The target is a TfoX N-terminal domain-containing protein from Helicobacter.

Target sequence: MASSEAFKDFVLERLEQCAREYLNGAFAFSALKMFGEYCVYISEFGNLESQRSKKVLFLLCDEQVFIKKYEALDEVASEYEGFFALGFPFVGAREHYILDIENLELLAKIVQSTLPYLPTPKSKNTHQSKRAKARKPNLLEQ

Starting binder sequence: NDEEFIRNSGLKNKEEWRKAIFLLLKKLGKEMGIPESEYLYVDSKSSLRKFFSKYGLDDFFEVLFN

This is the structural model for those sequences.
């Protein structure tokens, strides 16, 4: 089980193109390597505070793009048959959607539909005396 | 609480869930230099959340398990 750096770069590039073409360039994306896989984050473009509280958007596992099965995505998934599958990013995790990210307009809908529901980092404000961007030592940074 | 949490993973019981979680945590621990003793006792939603929280991975826990 692994995702290559090339796959991660491809996904980030698709997201960046998506944001430029469909989301008014409003978002920035980054990735963190974990367990031979990647976590992809979203933040506001050019906003330092947003970057310090960036939110998990996707998990990249086994060369596939996973997003938590948010209820807000169920209608989108039914409309775009063939672009959503179901699976588990790790054995023991909850069910996720597996995404085909070929369609950039759809990718924009996915980002917009899920953005209100992405988990907010809990420890950011309680650790302001520490540098927040060094919160995850020893993990490969994007 | 734990029974529902475990069922959401598609696994039939706590024993199978615990085995799956141990393998995941072993992979994480190997990459992060965390000794096995730190996660050998993880056997519940609460202890799993505490483990992830200790290493600043709260958001990851929420996405993966909640």
């Amino acid at each position: 089980m692994a995702s290559s750096e090339a796959f991660k770069d491809f996904v980030l590039e698709r997201l960046e193109q998506c944001a430029r073409e469909y989301l008014n360039g409003a978002f920035a994306f980054s990735a963190l390597k974990m367990f031979g896989e990647y976590c992809v984050y979203i933040s506001e473009f050019g906003n330092l505070e947003s970057q310090r509280s960036k939110k998990v958007l996707f998990l990249l596992c086994d060369e596939q793009v996973f997003i938590k099965k948010y209820e807000a995505l169920d209608e989108v998934a039914s409309e775009y048959e063939g672009f959503f599958a179901l699976g588990f990013p790790f054995v023991g995790a909850r069910e996720h959607y597996i995404l085909d990210i070929e369609n950039l307009e759809l990718l924009a809908k996915i980002v917009q539909s899920t953005l209100p529901y992405l988990p907010t980092p809990k420890s950011k404000n309680t650790h302001q005396s520490k540098r927040a961007k060094a919160r995850k030592p020893n993990l490969l940074e994007q | 609480n734990d029974e529902e949490f475990i069922r959401n993973s598609g696994l039939k019981n706590k024993e199978e869930w615990r085995k799956a979680i141990f393998l995941l945590l072993k992979k994480l621990g190997k990459e992060m230099g965390i000794p096995e003793s730190e996660y050998l006792y993880v056997d519940s939603k609460s202890s799993l959340r505490k483990f992830f929280s200790k290493y600043g991975l709260d958001d990851f826990f929420e996405v993966l398990f909640n």

Every structure here is modelled, and the effect of each substitution is judged by computation rather than measured.

With the starting binder as the current lead, what happens with tyrosine in place of its Trp17, a second-helix residue that grazes target Gly92?

Result: Computed binding goes down, and the mutant is dropped. Tyrosine does rest against Gly92, so the contacts leave the decline unexplained.

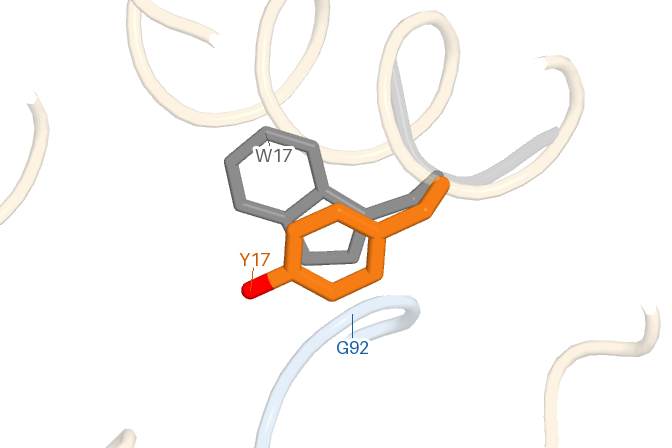
Tyrosine in place of Trp17 near target Gly92, with the old side chain gray, the new one orange and target residues blue. These views use one predicted model apiece and draw its polar contacts as dashes; the text goes by what most predictions agree on, which may be fewer bonds.

Glu62, in the binder's fourth helix, lies against target Pro119 and hydrogen-bonds through its backbone to target Lys68. What does methionine do here?

Result: Predicted affinity is about level, so the current lead stays. Both contacts persist, probably because neither needs a charged side chain, and binder Asn8 now meets target Arg94.

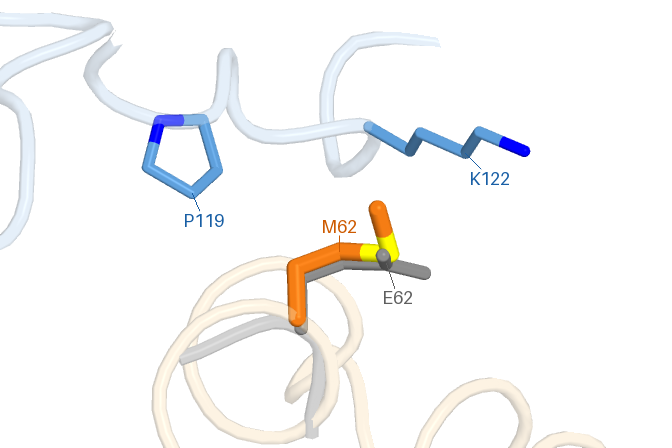
Methionine in place of Glu62, with target Pro119 and Lys122.

What about valine in place of Ile21, which sits in the second helix against target Gly92?

Result: The modelled interface is essentially unchanged, and isoleucine stays. The shorter valine only brushes Gly92, suggesting that close packing here contributes little.

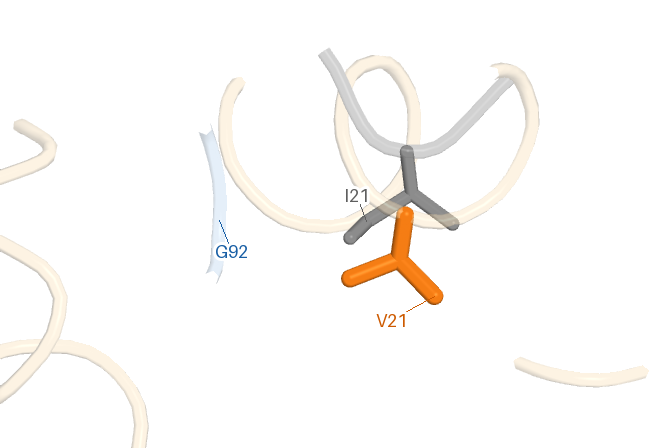
Valine in place of Ile21, with target Gly92.

The binder's Glu31 leans on target Phe35 and hydrogen-bonds to the backbone of target Phe35 and Gly36. How does lysine there fare, together with phenylalanine in place of Glu62, the partner of target Lys68 and Pro119?

Result: This mutant is predicted to bind more weakly and is set aside. Lys31 loses the hydrogen bonds and hardly reaches Phe35, while Phe62 touches Lys68 and Pro119 but lacks the backbone bond. Either loss could contribute.

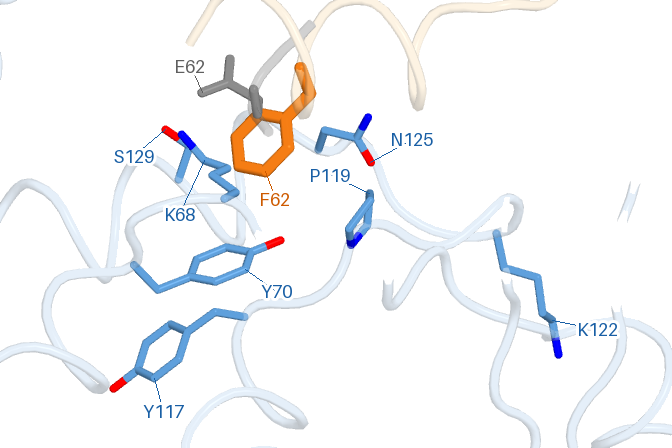
Phenylalanine in place of Glu62, with target residues including Lys68, Tyr70 and Pro119.

What follows from valine in place of Leu28, which contacts target Phe35, and glycine in place of Asp59, which contacts target Pro121?

Result: Predicted affinity decreases, and neither is kept. Val28 still reaches Phe35, while Gly59 trades Pro121 for a backbone hydrogen bond with target Thr120. Smaller side chains may cover less surface, and glycine may loosen the fourth helix.

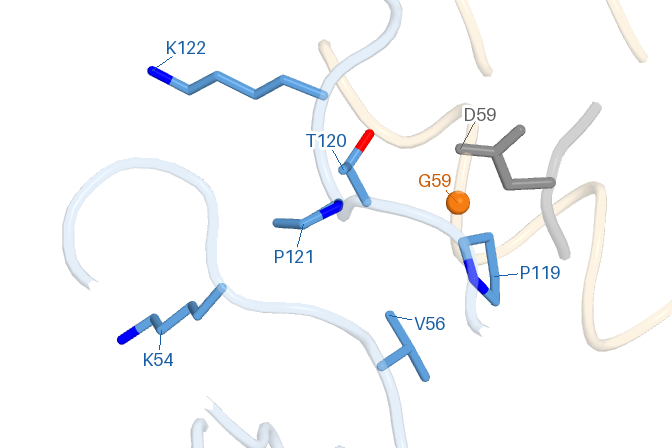
Glycine in place of Asp59, with target residues including Thr120 and Pro121.

Suppose phenylalanine goes in place of both Leu28, beside target Phe35, and Glu62, beside target Lys68 and Pro119. What then?

Result: Computed binding holds steady, as does the current lead. Phe28 keeps the Phe35 contact, and Phe62 keeps its backbone bond and adds target Tyr70. Since Phe62 is tolerated here, Lys31 becomes the likelier cause of the earlier decline.

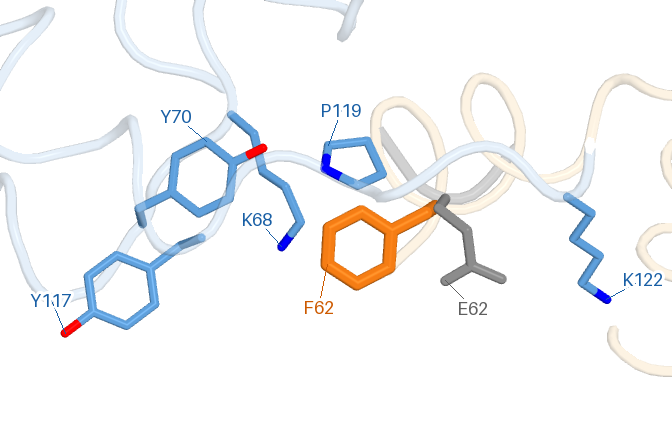
Phenylalanine in place of Glu62, with target residues including Lys68, Tyr70 and Pro119.

In the fourth helix, Leu57 touches target Met34 and Asp59 touches target Pro121. What is the effect of tryptophan at 57 and phenylalanine at 59?

Result: The modelled interface deteriorates, and the mutant is discarded. Trp57 leaves Met34 for Pro137 and Leu139 in the target's tail. Phe59 meets target Val56, Pro119 and Pro121, while binder Glu62 loses Pro119. The new contacts apparently fail to repay those lost.

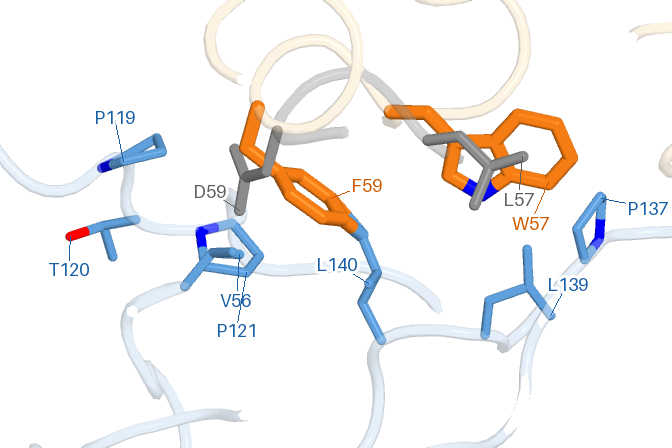
Tryptophan in place of Leu57 and phenylalanine in place of Asp59, with target residues including Pro119, Pro121, Pro137 and Leu139.

What comes of lysine in place of Leu11, a loop residue skimming target Val91 and Gly92, with valine in place of Phe65, which lies on target Gly92 and Ala93?

Result: Computed binding goes down sharply, ruling out the pair. The binder cannot be placed reliably, so its contacts are unknown. Losing a flat ring against the target loop could be responsible, as could the new charge.

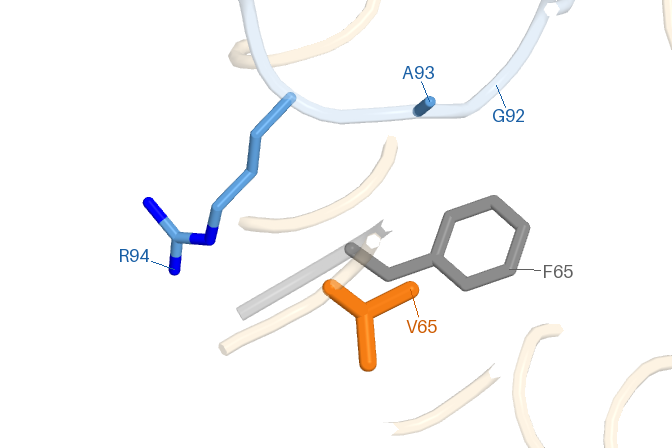
Valine in place of Phe65, with target Gly92, Ala93 and Arg94.

How does the binder respond to aspartate in place of Glu31, which bonds to the backbone of target Phe35 and Gly36, and arginine in place of Phe65, on target Gly92 and Ala93?

Result: Predicted affinity decreases steeply, and both are rejected. Again no trustworthy arrangement emerges. Removal of Phe65 is the common thread, though the shorter Asp31 may also matter.

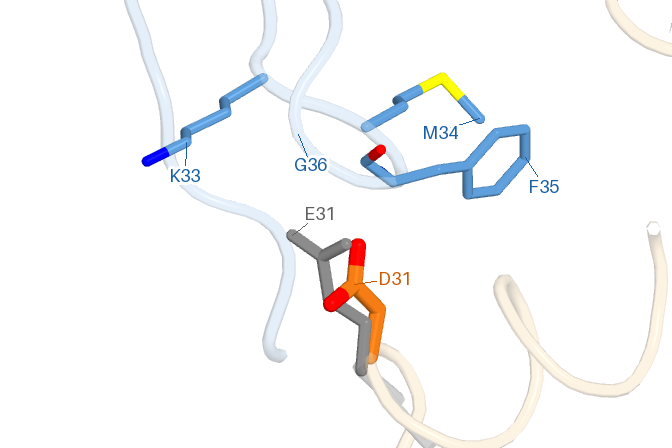
Aspartate in place of Glu31, overlaid on the earlier pose, with target Lys33, Met34, Phe35 and Gly36.

Now take proline in place of Glu31, at target Phe35 and Gly36, and tyrosine in place of Phe60, which rests on target Met34 and Cys39. Where does that lead?

Result: The mutant is predicted to bind about as tightly, and the current lead stands. Pro31 touches Phe35 without hydrogen bonding, and Tyr60 adds target Leu59. Unless tyrosine compensates, those bonds look dispensable, so Lys31 may have suffered more from its charge or poor packing.

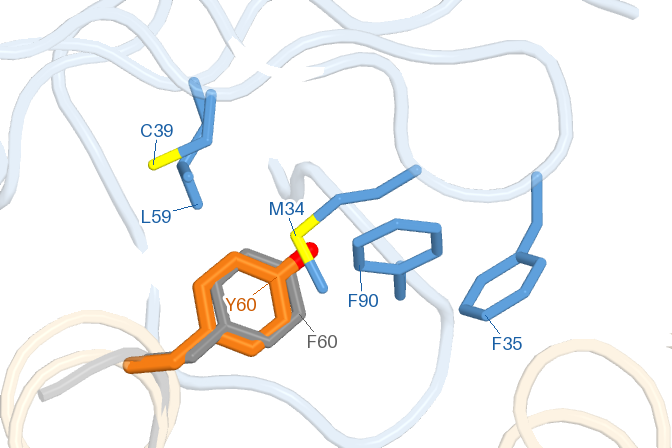
Tyrosine in place of Phe60, with target residues including Met34, Cys39 and Leu59.

The binder's Val63 nestles against target Val56, Leu59 and Pro119, and the backbones of Val63 and Asn66 bond to target His96 and Arg94 respectively. What do isoleucine at 63 and valine at 66 do?

Result: Computed binding hardly moves, and neither is adopted. Both bonds survive, as backbone bonds can when side chains change. Ile63 retains Val56 and Leu59, although it and binder Glu62 both lose Pro119.

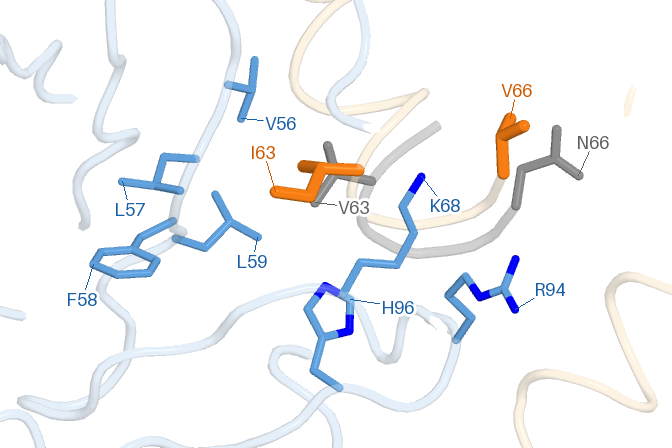
Isoleucine in place of Val63 and valine in place of Asn66, with target residues including Val56, Leu59, Arg94 and His96.

What happens with asparagine in place of Gly33 and lysine in place of Leu40, two binder loop residues without lasting target contacts?

Result: The modelled interface improves, and this mutant becomes the current lead. Neither new residue makes a steady contact, though binder Phe60 now reaches target Tyr41. The benefit may come indirectly through the binder's fold, and cannot be assigned to either substitution.

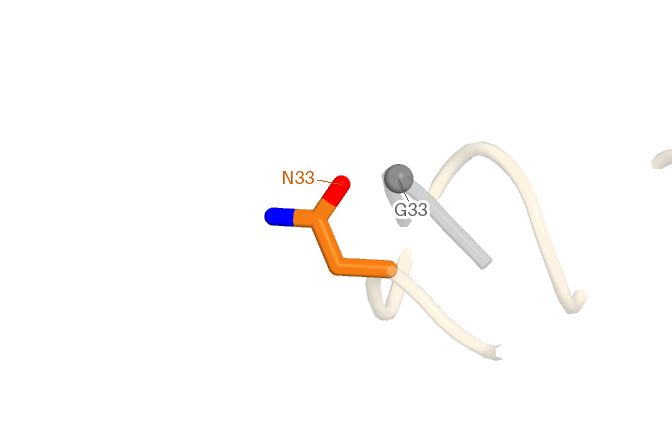
Asparagine in place of Gly33, with no target residue close enough to show.

Val63 contacts target Val56, Leu59 and Pro119, while Leu64 sits among target Phe35, Leu59, Phe90 and Ala93. How do serine at 63 and phenylalanine at 64 fare?

Result: The mutant is predicted to bind far more weakly and is abandoned. Backbone bonds to target His96 and Arg94 remain, but Ser63 loses its packing and Phe64 lets go of Phe35 and Ala93. Binder Trp17 and Ile21 also lose contacts with target Gly92. This patch seems to need well-fitted nonpolar side chains.

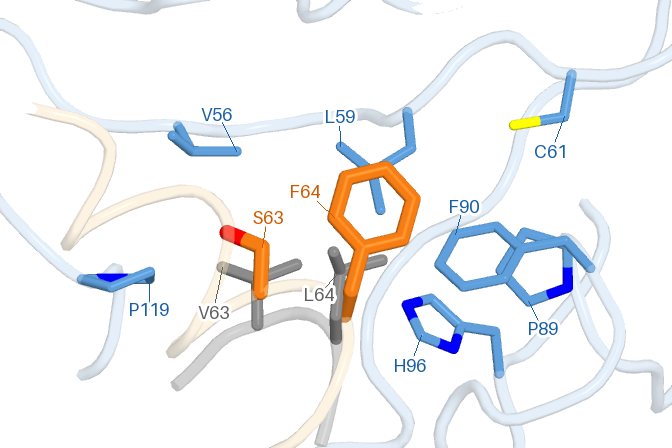
Serine in place of Val63 and phenylalanine in place of Leu64, with target residues including Val56, Leu59, Phe90 and Pro119.

Binder Ile21 and Phe65 both touch target Gly92, and Phe65 also covers target Ala93. What about phenylalanine at 21 and arginine at 65?

Result: Computed binding goes down heavily, and the current lead remains. The binder's position is too uncertain to read contacts from. Every mutant lacking Phe65 has ended this way, which suggests its ring matters, though it is never changed alone.

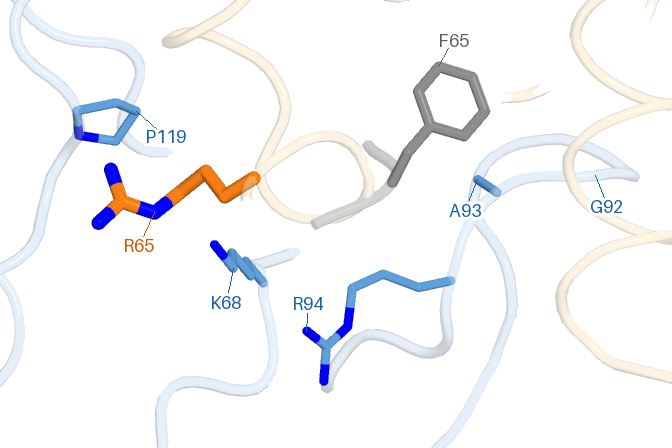
Arginine in place of Phe65, overlaid on the earlier pose, with target residues including Gly92, Ala93 and Arg94.

What is the effect of alanine in place of Leu11, which in the current lead rests against target Val91?

Result: Predicted affinity increases, and Ala11 is carried forward. Its backbone hydrogen-bonds to that of Val91, and binder Gly10 bonds likewise to target Val91 and Ala93. Binder Glu16 also meets Val91, while binder Leu64 loses Ala93. The smaller side chain probably lets the two loops close up.

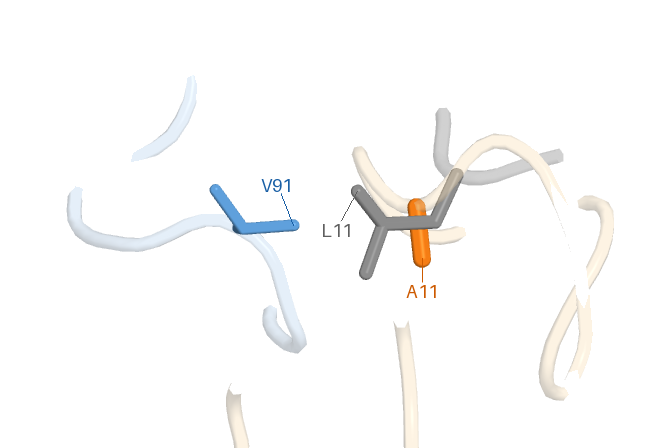
Alanine in place of Leu11, with the old binder overlaid on the new pose beside target Val91.

What follows from histidine in place of Tyr55, a third-helix residue with no stable target contact, and alanine in place of Leu57, which just grazes target Met34?

Result: The modelled interface deteriorates badly, and neither is retained. The binder shifts, bringing both new residues onto target Phe35 and breaking the backbone bonds of binder Gly10 and Ala11. The original side chains may have braced the binder's own fold.

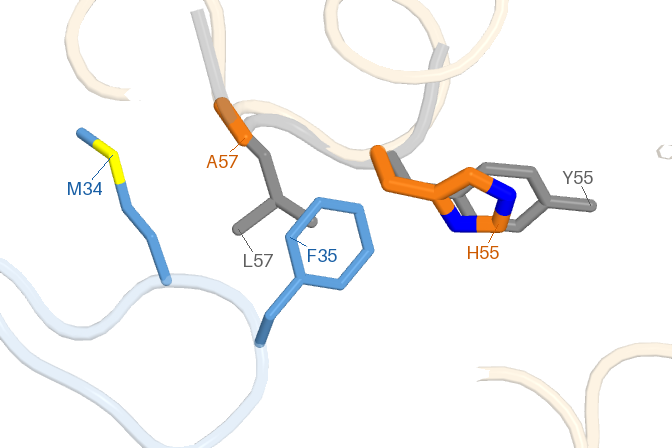
Histidine in place of Tyr55 and alanine in place of Leu57, with the old binder overlaid on the new pose beside target Met34 and Phe35.

Consider isoleucine in place of Phe60, now on target Met34, Cys39 and Val56, with aspartate in place of Glu62, at target Lys68 and Pro119. What changes?

Result: This mutant is predicted to bind more tightly and takes over as the current lead. Ile60 exchanges Cys39 for target Phe35, and Asp62 keeps the old contacts while adding a salt bridge to Lys68. Either the charge pairing or the repacking could explain the gain.

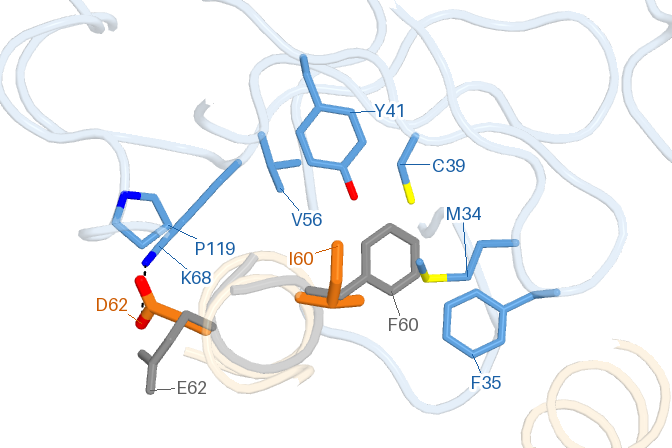
Isoleucine in place of Phe60 and aspartate in place of Glu62, with target residues including Met34, Phe35, Val56 and Lys68.

What comes of aspartate in place of Gly10, whose backbone bonds to target Val91 and Ala93, and leucine in place of Asp58, which has no persistent target contact?

Result: Computed binding goes down, leaving the current lead in place. Asp10 touches target Phe88 and Val91 and bonds to the backbone of target Gly92, but the backbone pairing of binder residues 10 and 11 disappears. Leu58 finds no steady partner. That close approach probably needs glycine, though the substitutions are not tested separately.

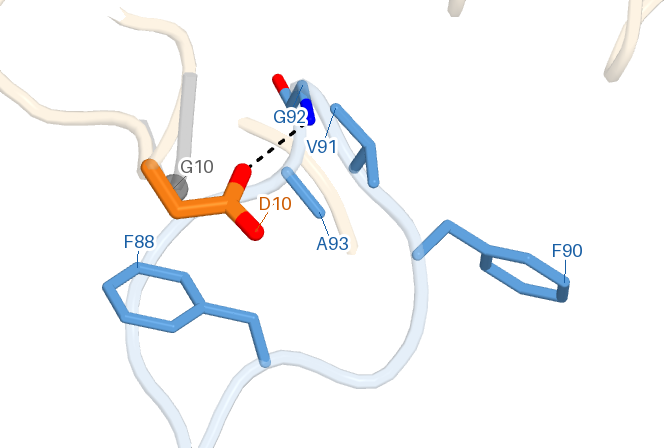
Aspartate in place of Gly10, with target residues including Phe88, Val91, Gly92 and Ala93.

The best design overall carries Ala11, Asn33, Lys40, Ile60 and Asp62. It is predicted to bind far more tightly than the starting binder, with a confidently modelled interface.

Final binder sequence: NDEEFIRNSGAKNKEEWRKAIFLLLKKLGKEMNIPESEYKYVDSKSSLRKFFSKYGLDDIFDVLFN

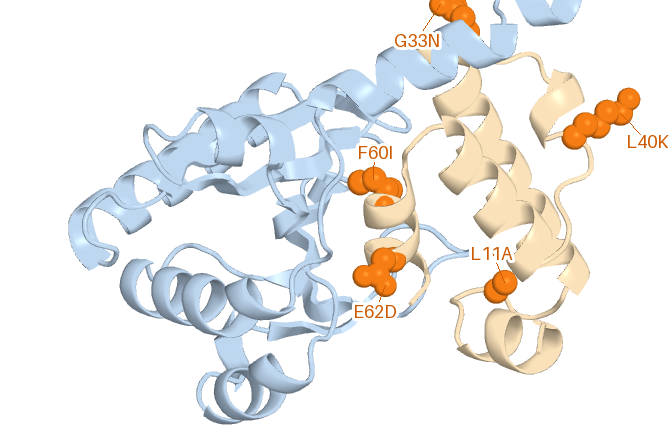
The final complex, with the target pale blue, the binder pale orange and side chains that differ from the start as orange spheres.

For this target, the predictions favor nonpolar side chains at binder positions 24, 28, 60, 63 and 64, covering target Met34, Phe35, Val56, Leu59 and Phe90. At the target loop from Val91 to Ala93, they favor binder Trp17 and Phe65 for packing, with small residues at 10 and 11 that allow backbone pairing. Binder position 62 accepts varied side chains, though aspartate can pair with target Lys68, and polar residues suit positions 33 and 40 when introduced together. The things to avoid, mostly inferred from paired substitutions, are replacing Phe65, putting lysine at 31, combining a polar 63 with a bulky 64, adding a side chain at 10, and disturbing Tyr55, Leu57 or Asp59.